# Reading a nanobody interface on holo-[acyl-carrier-protein] synthase

A phenylalanine sits on a helix of bacterial holo-[acyl-carrier-protein] synthase, our target, at a site where that helix meets several strands. Our binder is a nanobody, numbered sequentially rather than by an antibody scheme. Every structure here is modelled, and every binding verdict is a prediction drawn from those models, not a measurement.

Target sequence: MLGIDMVNVERIELAIKRRERFLYRVFSPEEIEEVKNRKKFYEALAGKFACKEAVIKALGGGLSPKDISVMHREDGSPYIILSDRARKKFESFMVNSIVVSISHDGGFAIAVAMLEKEVI

Starting nanobody: QVQLQESGGGLVQAGGSLRLSCAASGSTSSIIYMGWYRQAPGKEREFVAGISSGGITLYADSVKGRFTISRDNAKNTVYLQMNSLKPEDTAVYYCAVAQYLVAGLGLSDERQYQYWGQGTQVTVSS

Co-folded model of the target and the binder:
Amino acid sequence: MLGIDMVNVERIELAIKRRERFLYRVFSPEEIEEVKNRKKFYEALAGKFACKEAVIKALGGGLSPKDISVMHREDGSPYIILSDRARKKFESFMVNSIVVSISHDGGFAIAVAMLEKEVI
Amino acid sequence: QVQLQESGGGLVQAGGSLRLSCAASGSTSSIIYMGWYRQAPGKEREFVAGISSGGITLYADSVKGRFTISRDNAKNTVYLQMNSLKPEDTAVYYCAVAQYLVAGLGLSDERQYQYWGQGTQVTVSS
């Protein structure tokens, strides 16, 4: 129902530089394309990774980073693409929203994820 | 890449019933939410009902107890059974589909939905 994760940006950078396949095992082509020309490429990837891990924790684990894609709309709002495995876990909680927040500071990225039921 | 086709609209007397259908075609994998919105002349488009692929439903207060949303996941089709219709229900009804989740939004926010139908007219006479 609730997950948090904190990621060292330098650790993500070193992992990718040491083994390029890490990038493609963790991130979808769409996620990579979204940030490939960013000045702070590794910081952006660390934010996505923290968010994936936070969402996985909120869903009760048993998922890999590729099961959760973290993207942004043109207005900057995040959206989440779930794999079939992740979607089934999400549905089992009887909720209809995922709230996320991502922040960067001091060479770290932090993300929080919470499952919510909408009321009107 | 997802096309939506509504059907079942028409003219009905107050107190009557209609059943709307909306079939999704094209790249329809992993449709998470399906919903109905309506827009009366001179008014903003408003949420009517929504349903998740897991069967969670949400209704606008104005239609609770009278309208029922359902979906057939195998056919990628959503239905709206409209009972006890009132003249105030007169509007164009739009089908909407979400394949991904906009963070922080649920079933009732129109920004949650990526694909929309052309609409079907429902007219309820006195």

The binder's CDR3 loop makes backbone hydrogen bonds to target strands and touches that phenylalanine, Phe90. CDR1 and CDR2 reach the helix and nearby loops. Each variant mutates the parent sequence, the best nanobody so far, which changes only where stated.

## 1. Ile56 and Gly104

Problem: Does Ile56→Leu/Gly104→Ile affect how the binder binds?

Solution: It seems to: predicted binding weakens sharply. In the parent, Ile56 of CDR2 rests against target Met94 and Val95, while Gly104 of CDR3 pairs its backbone with target Ile98. The variant cannot be placed reliably. A branched side chain may crowd that backbone pairing, though either mutation could be responsible.

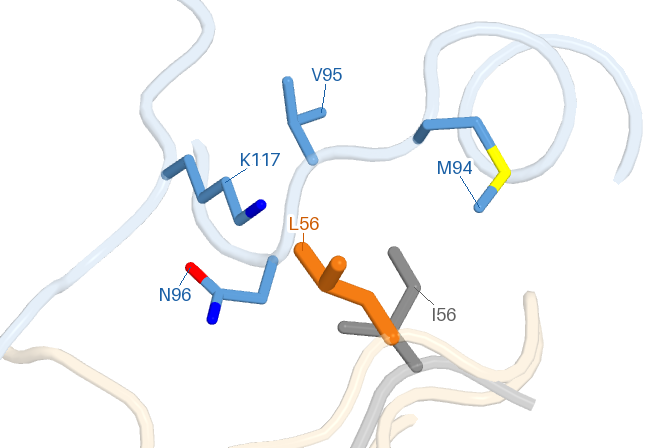
Ile56→Leu near target Met94, Val95 and Asn96, with the old side chain gray, the new one orange and target residues blue. These views use one predicted model apiece and draw its polar contacts as dashes; the discussion ignores those that don't recur across predictions.

## 2. Ser53 and Tyr59

Problem: Is Ser53→Glu/Tyr59→Ile likely to harm binding?

Solution: No, it is likely beneficial. In CDR2, Ser53 hydrogen-bonds to target Glu91, whereas Glu53 forms a salt bridge with target Arg87. Binder Ser52 picks up Glu91, and binder Ser30 switches its hydrogen bond from target Asp84 to Arg87. Position 59 only grazes target Ile120 either way, so the charge pair is the likelier, though unisolated, cause. This variant becomes the parent sequence.

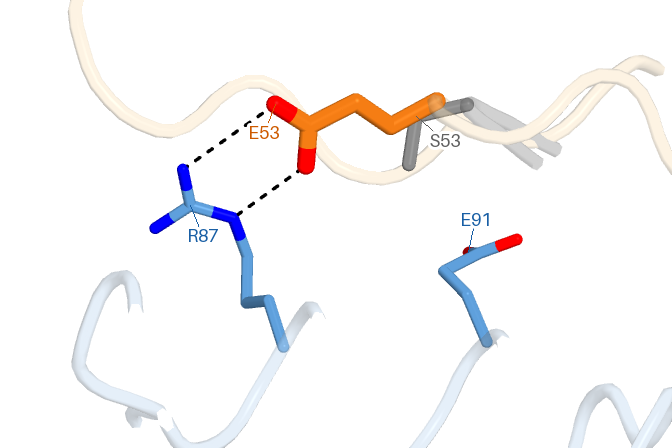
Ser53→Glu beside target Arg87 and Glu91.

## 3. Gly54 and Leu105

Problem: Does Gly54→Arg/Leu105→Val outperform the parent sequence?

Solution: No, it is predicted to underperform badly. Arg54 keeps the glycine's backbone bond to target Glu91 and adds contact with Glu91 and Met94. Val105 keeps the leucine's backbone bond to target Ser97. Binder Ile32 loses target Phe90, but these contacts hardly explain so large a drop.

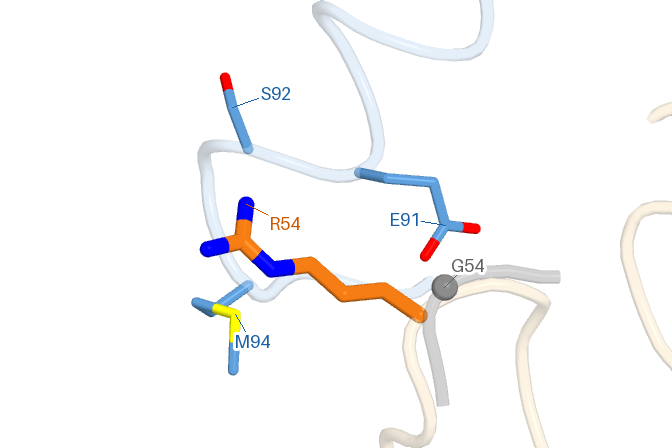
Gly54→Arg near target Glu91, Ser92 and Met94.

## 4. Leu58 and Tyr100

Problem: What does Leu58→Ile/Tyr100→Asp do to the strength of the complex?

Solution: It greatly weakens the modelled complex, leaving no dependable pose. In the parent, Leu58 of CDR2 covers target Glu118 and Ile120, and Tyr100 of CDR3 lies against target Tyr79 and Ile81. A short, charged aspartate plausibly suits that largely nonpolar surface poorly.

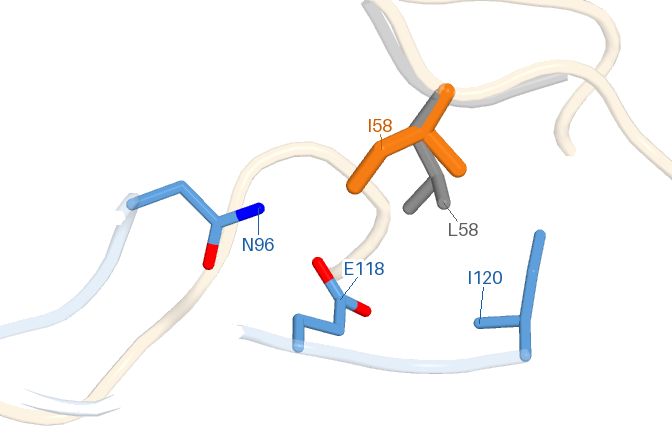
Leu58→Ile overlaid on the parent's pose, near target Asn96, Glu118 and Ile120.

## 5. Ser30 and Glu53

Problem: Does Ser30→Gly/Glu53→Tyr make a difference to binding?

Solution: It seems to: predicted binding weakens. Both positions face target Arg87. Gly30 in CDR1 lacks the serine's hydrogen-bonding hydroxyl, and Tyr53 leans against the arginine without a salt bridge. Packing apparently does not replace the two polar links.

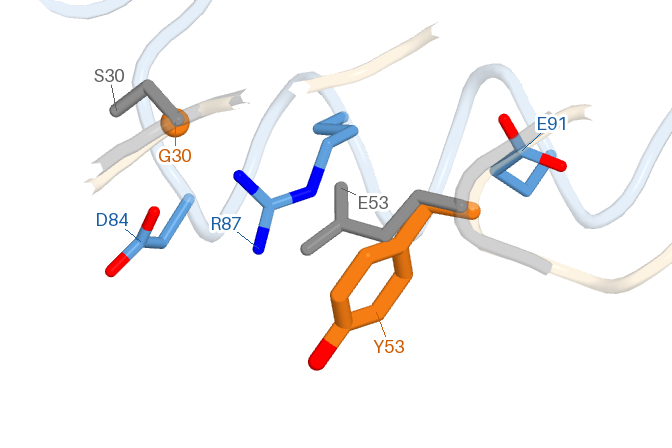
Ser30→Gly/Glu53→Tyr near target Asp84, Arg87 and Glu91.

## 6. Ile56 and Gly104

Problem: Would Ile56→Val/Gly104→Ser be harmful to binding?

Solution: Yes, it is likely harmful. Val56 still touches target Met94. Ser104 keeps the backbone bond to target Ile98, adding contact with Val99 and a hydrogen bond to the Val100 backbone. Those gains may come with strain where glycine fits easily. Binder Glu53 also sits close to the like-charged target Glu91.

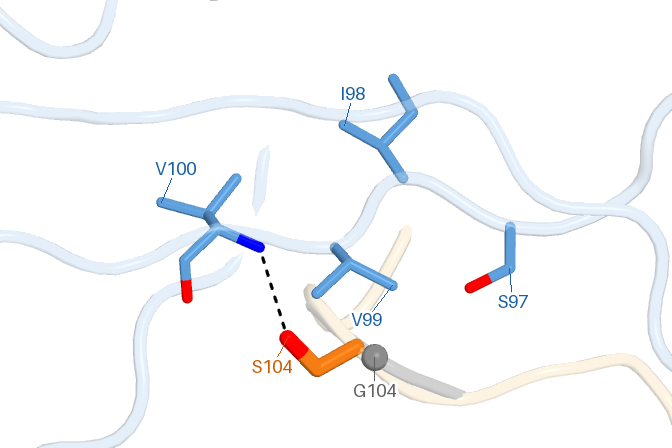
Gly104→Ser beside target Ser97, Ile98, Val99 and Val100.

## 7. Gly106 and Ser108

Problem: Does Gly106→Asp/Ser108→Asn bind better than the parent sequence?

Solution: No, it is predicted to do far worse, with no trustworthy placement. In the parent's CDR3, Gly106 skims target Asn96, Ser97 and Glu118, and Ser108 bonds to Glu118 through both backbone and side chain. An aspartate so near that glutamate may be repelled.

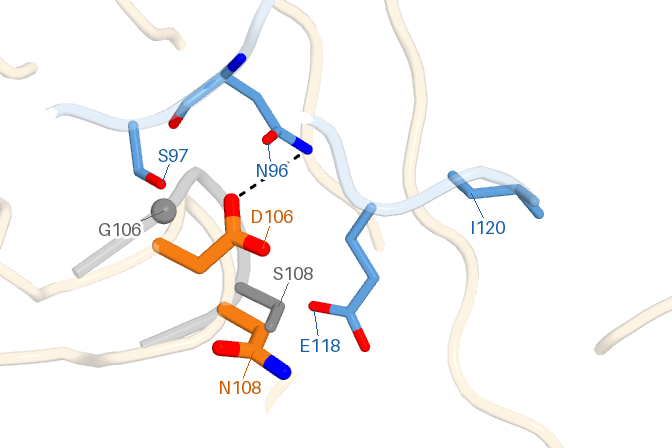
Gly106→Asp/Ser108→Asn near target Asn96, Ser97, Glu118 and Ile120.

## 8. Leu58 and Ser108

Problem: What does Leu58→His/Ser108→Thr do to the complex?

Solution: It weakens it in the model. Thr108 preserves both hydrogen bonds to target Glu118 and adds packing there and at Ile120. His58 touches Ile120 but loses Glu118. Binder Phe47, in the framework, also loses Ile120, and binder Ile32 loses target Phe90. Histidine may fill this spot less well than nonpolar leucine.

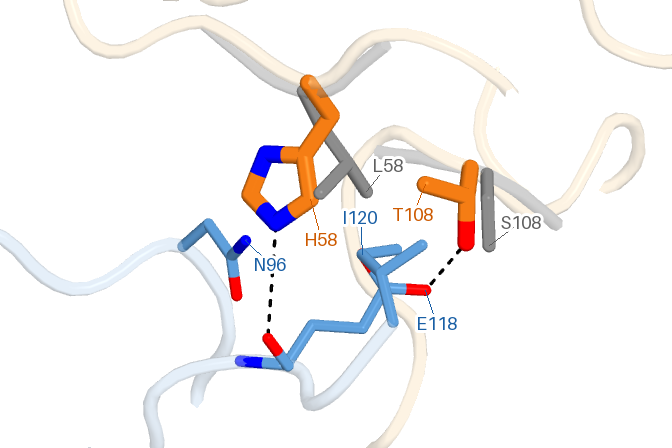
Leu58→His/Ser108→Thr near target Asn96, Glu118 and Ile120.

## 9. Ile56 and Leu58

Problem: Does Ile56→Pro/Leu58→Phe affect binding?

Solution: It seems to: computed binding weakens. Pro56 retains target Met94, while Phe58, like histidine, keeps target Ile120 and loses Glu118. Binder Ser30, Ile32 and Arg111 lose contacts with target Arg87, Phe90 and Arg73, respectively. Such scattered losses suggest that the nanobody shifts slightly.

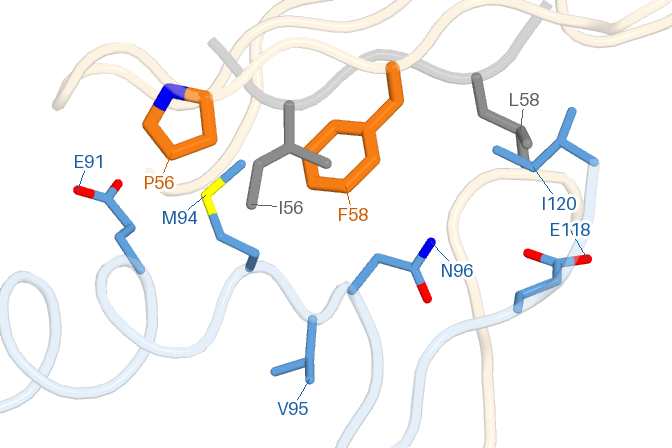
Ile56→Pro/Leu58→Phe near target Met94, Val95, Glu118 and Ile120.

## 10. Gly54 and Gly55

Problem: Is Gly54→Asp/Gly55→Pro likely to hurt binding?

Solution: Yes, severely, and the modelled pose becomes uncertain. In the parent, Gly54 bonds to target Glu91 through its backbone and Gly55 brushes the same residue. Aspartate brings a like charge near Glu91, and proline restricts the CDR2 backbone; either could be the cause.

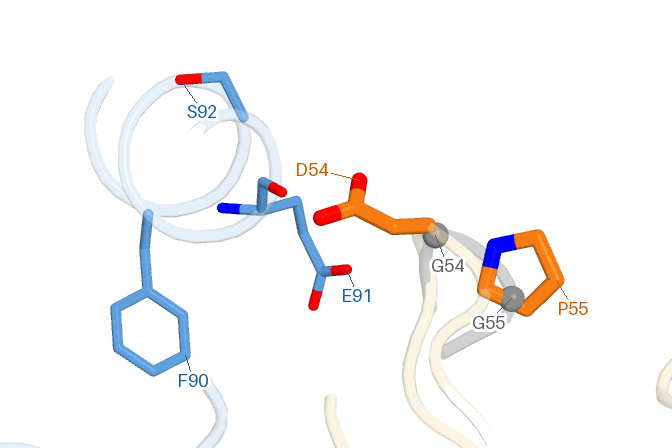
Gly54→Asp/Gly55→Pro overlaid on the parent's pose, near target Phe90, Glu91 and Ser92.

## 11. Ile32 and Tyr100

Problem: Does Ile32→Trp/Tyr100→Ile outperform the parent sequence?

Solution: No, its predicted binding is much poorer. Trp32 in CDR1 keeps the isoleucine's contacts with target Arg87 and Phe90 and adds Leu82. Ile100 retains target Tyr79 but loses Ile81, and binder Leu105 loses its backbone bond to target Ser97. The bulkier tryptophan or the missing tyrosine ring may unsettle CDR3.

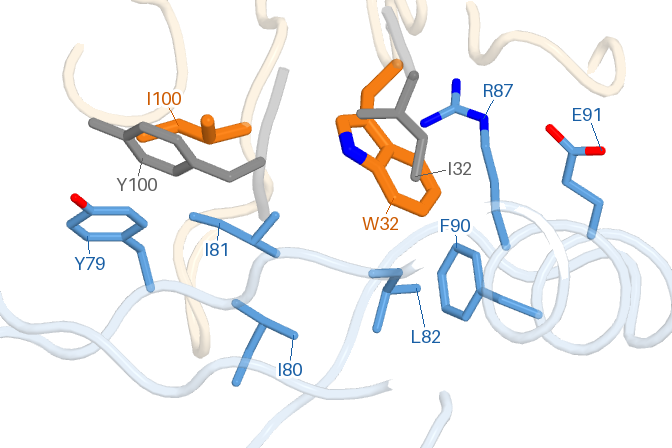
Ile32→Trp/Tyr100→Ile near target Tyr79, Ile81, Leu82, Arg87 and Phe90.

## 12. Tyr100 and Leu101

Problem: How does Tyr100→Phe/Leu101→Phe change the strength of the complex?

Solution: It weakens it greatly in the model. Phe100 still meets target Tyr79 and Ile81. Phe101 keeps the leucine's backbone bond to target Ile80 and its contacts with Phe90 and Ile98, adding Leu82. However, binder Ile32 loses target Arg87 and Phe90, and binder Arg111 loses target Arg73. The mutated residues' own contacts do not explain the drop.

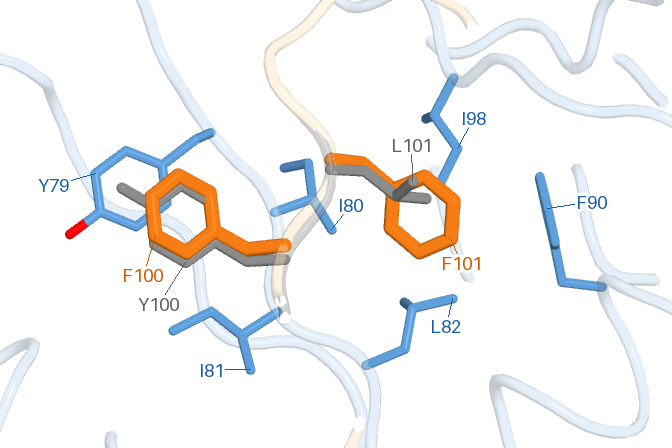
Tyr100→Phe/Leu101→Phe near target Tyr79, Ile81, Leu82, Phe90 and Ile98.

## 13. Ser30 and Ile56

Problem: Does Ser30→Glu/Ile56→Tyr alter binding?

Solution: It seems to: expected binding weakens. Glu30 touches target Arg87 but loses the serine's hydrogen bond and forms no salt bridge. Tyr56 extends beyond target Met94 to Asn96 and Lys117. An opposite charge nearby apparently offers little without the geometry to pair.

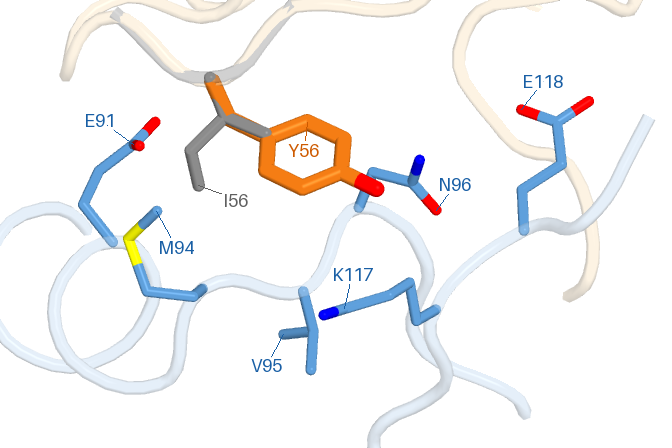
Ile56→Tyr near target Met94, Asn96 and Lys117.

## 14. Leu58 and Tyr100

Problem: Is Leu58→Ile/Tyr100→Ile likely to be harmful?

Solution: Yes, it is likely very harmful. Ile58 loses steady contact with the target. Ile100 leaves target Tyr79 and Ile81 for Ile80, Phe90 and Ile98, the patch binder Leu101 occupies in the parent. Binder Val102 loses target Arg73, while binder Ser30 and Ile32 lose contacts with the helix. CDR3 appears to slip out of position.

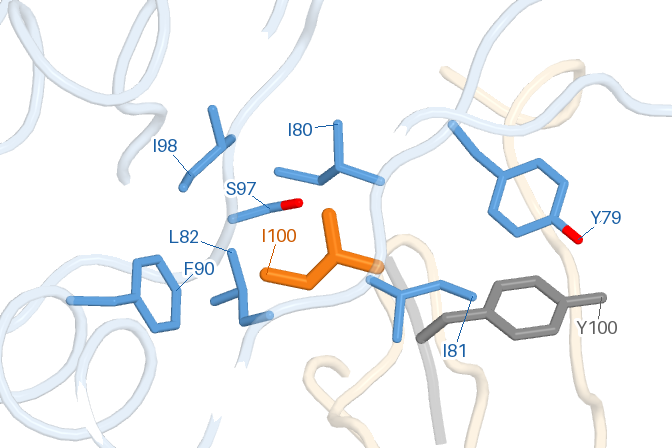
Tyr100→Ile near target Tyr79, Ile80, Ile81, Phe90 and Ile98.

## 15. Gly54 and Leu101

Problem: Does Gly54→Tyr/Leu101→Tyr outperform the parent sequence?

Solution: Yes, it is predicted to outperform it. Tyr54 keeps the backbone bond to target Glu91 and lies against Lys88 and Glu91. Tyr101 preserves the backbone bond to target Ile80 and extends its packing from Phe90 and Ile98 to Ile80, Leu82 and Arg87.

Binder Glu53 gains a backbone bond to Glu91, despite their like charges, and binder Ile56 gains contact there. Binder Ile32 loses Arg87 and Phe90, and binder Tyr100 loses target Ile81. Broader coverage seems to outweigh these costs, though neither tyrosine is tested alone. This variant becomes the parent sequence.

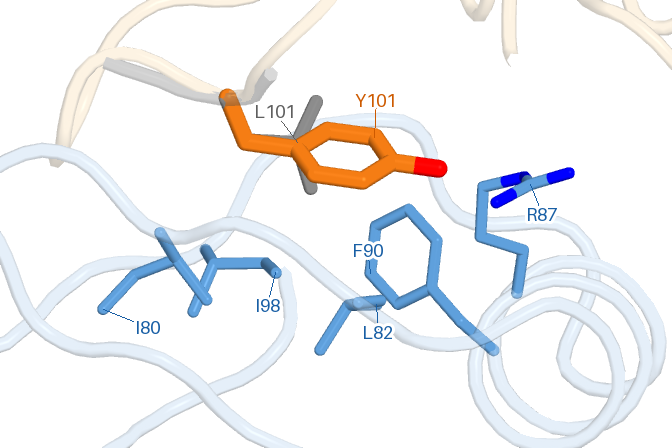
Leu101→Tyr among target Ile80, Leu82, Arg87, Phe90 and Ile98.

## 16. Ser30 and Gly104

Problem: What does Ser30→Gly/Gly104→Pro do to the complex?

Solution: It drastically weakens predicted binding, and no reliable pose emerges. Gly30 lacks the hydroxyl that bonds to target Arg87. Proline has no backbone NH and bends the chain, so it probably disrupts position 104's pairing with target Ile98.

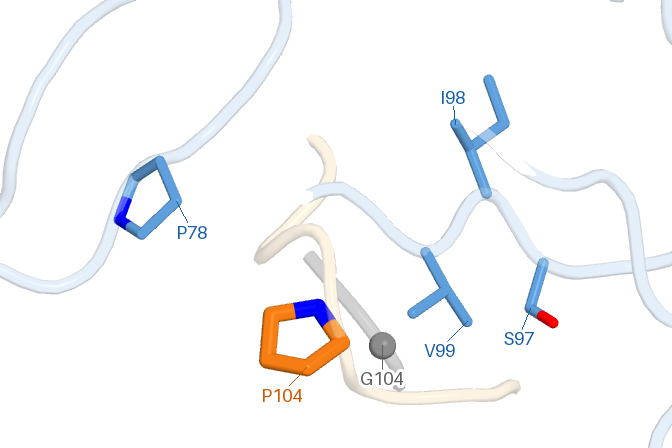
Gly104→Pro near target Pro78, Ser97, Ile98 and Val99.

## What this target wants

The best design is variant 15, carrying Ser53→Glu/Gly54→Tyr/Tyr59→Ile/Leu101→Tyr. Its interface is modelled with confidence, and its predicted binding is far better than the starting nanobody's.

Final nanobody: QVQLQESGGGLVQAGGSLRLSCAASGSTSSIIYMGWYRQAPGKEREFVAGISEYGITLIADSVKGRFTISRDNAKNTVYLQMNSLKPEDTAVYYCAVAQYYVAGLGLSDERQYQYWGQGTQVTVSS

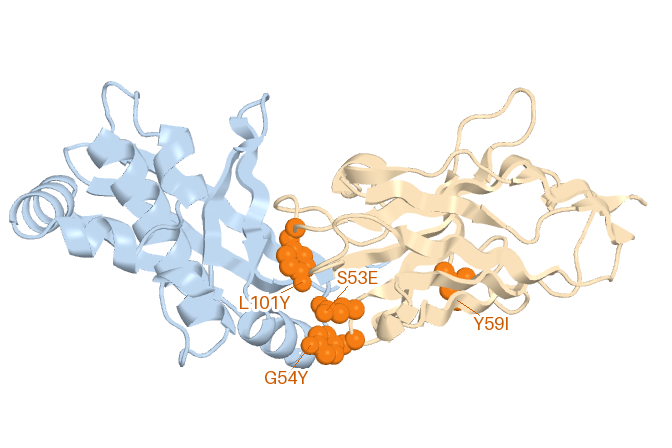
The final complex, with the target pale blue, the binder pale orange and side chains that differ from the start as orange spheres.

Because mutations come in pairs, preferences at single positions are inferences. The predictions favor a CDR3 whose backbone bonds to target Pro78, Ile80, Ser97 and Ile98, with glycine kept at binder position 104. They favor Tyr100 against target Tyr79, and Tyr101 in the largely hydrophobic patch around target Phe90. A phenylalanine pair does not substitute.

On the helix, they favor binder Ser30 and Glu53 as polar partners for target Arg87, Ser52 for target Glu91, and Tyr54 across target Lys88 and Glu91. Elsewhere, they favor binder Ile56 against target Met94, Leu58 against target Glu118 and Ile120, and the small hydroxyl of Ser108 bonded to Glu118.

The predictions discourage aspartate at binder positions 54, 100 and 106, proline at 55, 56 and 104, and added bulk that gains contacts at the expense of existing hydrogen bonds.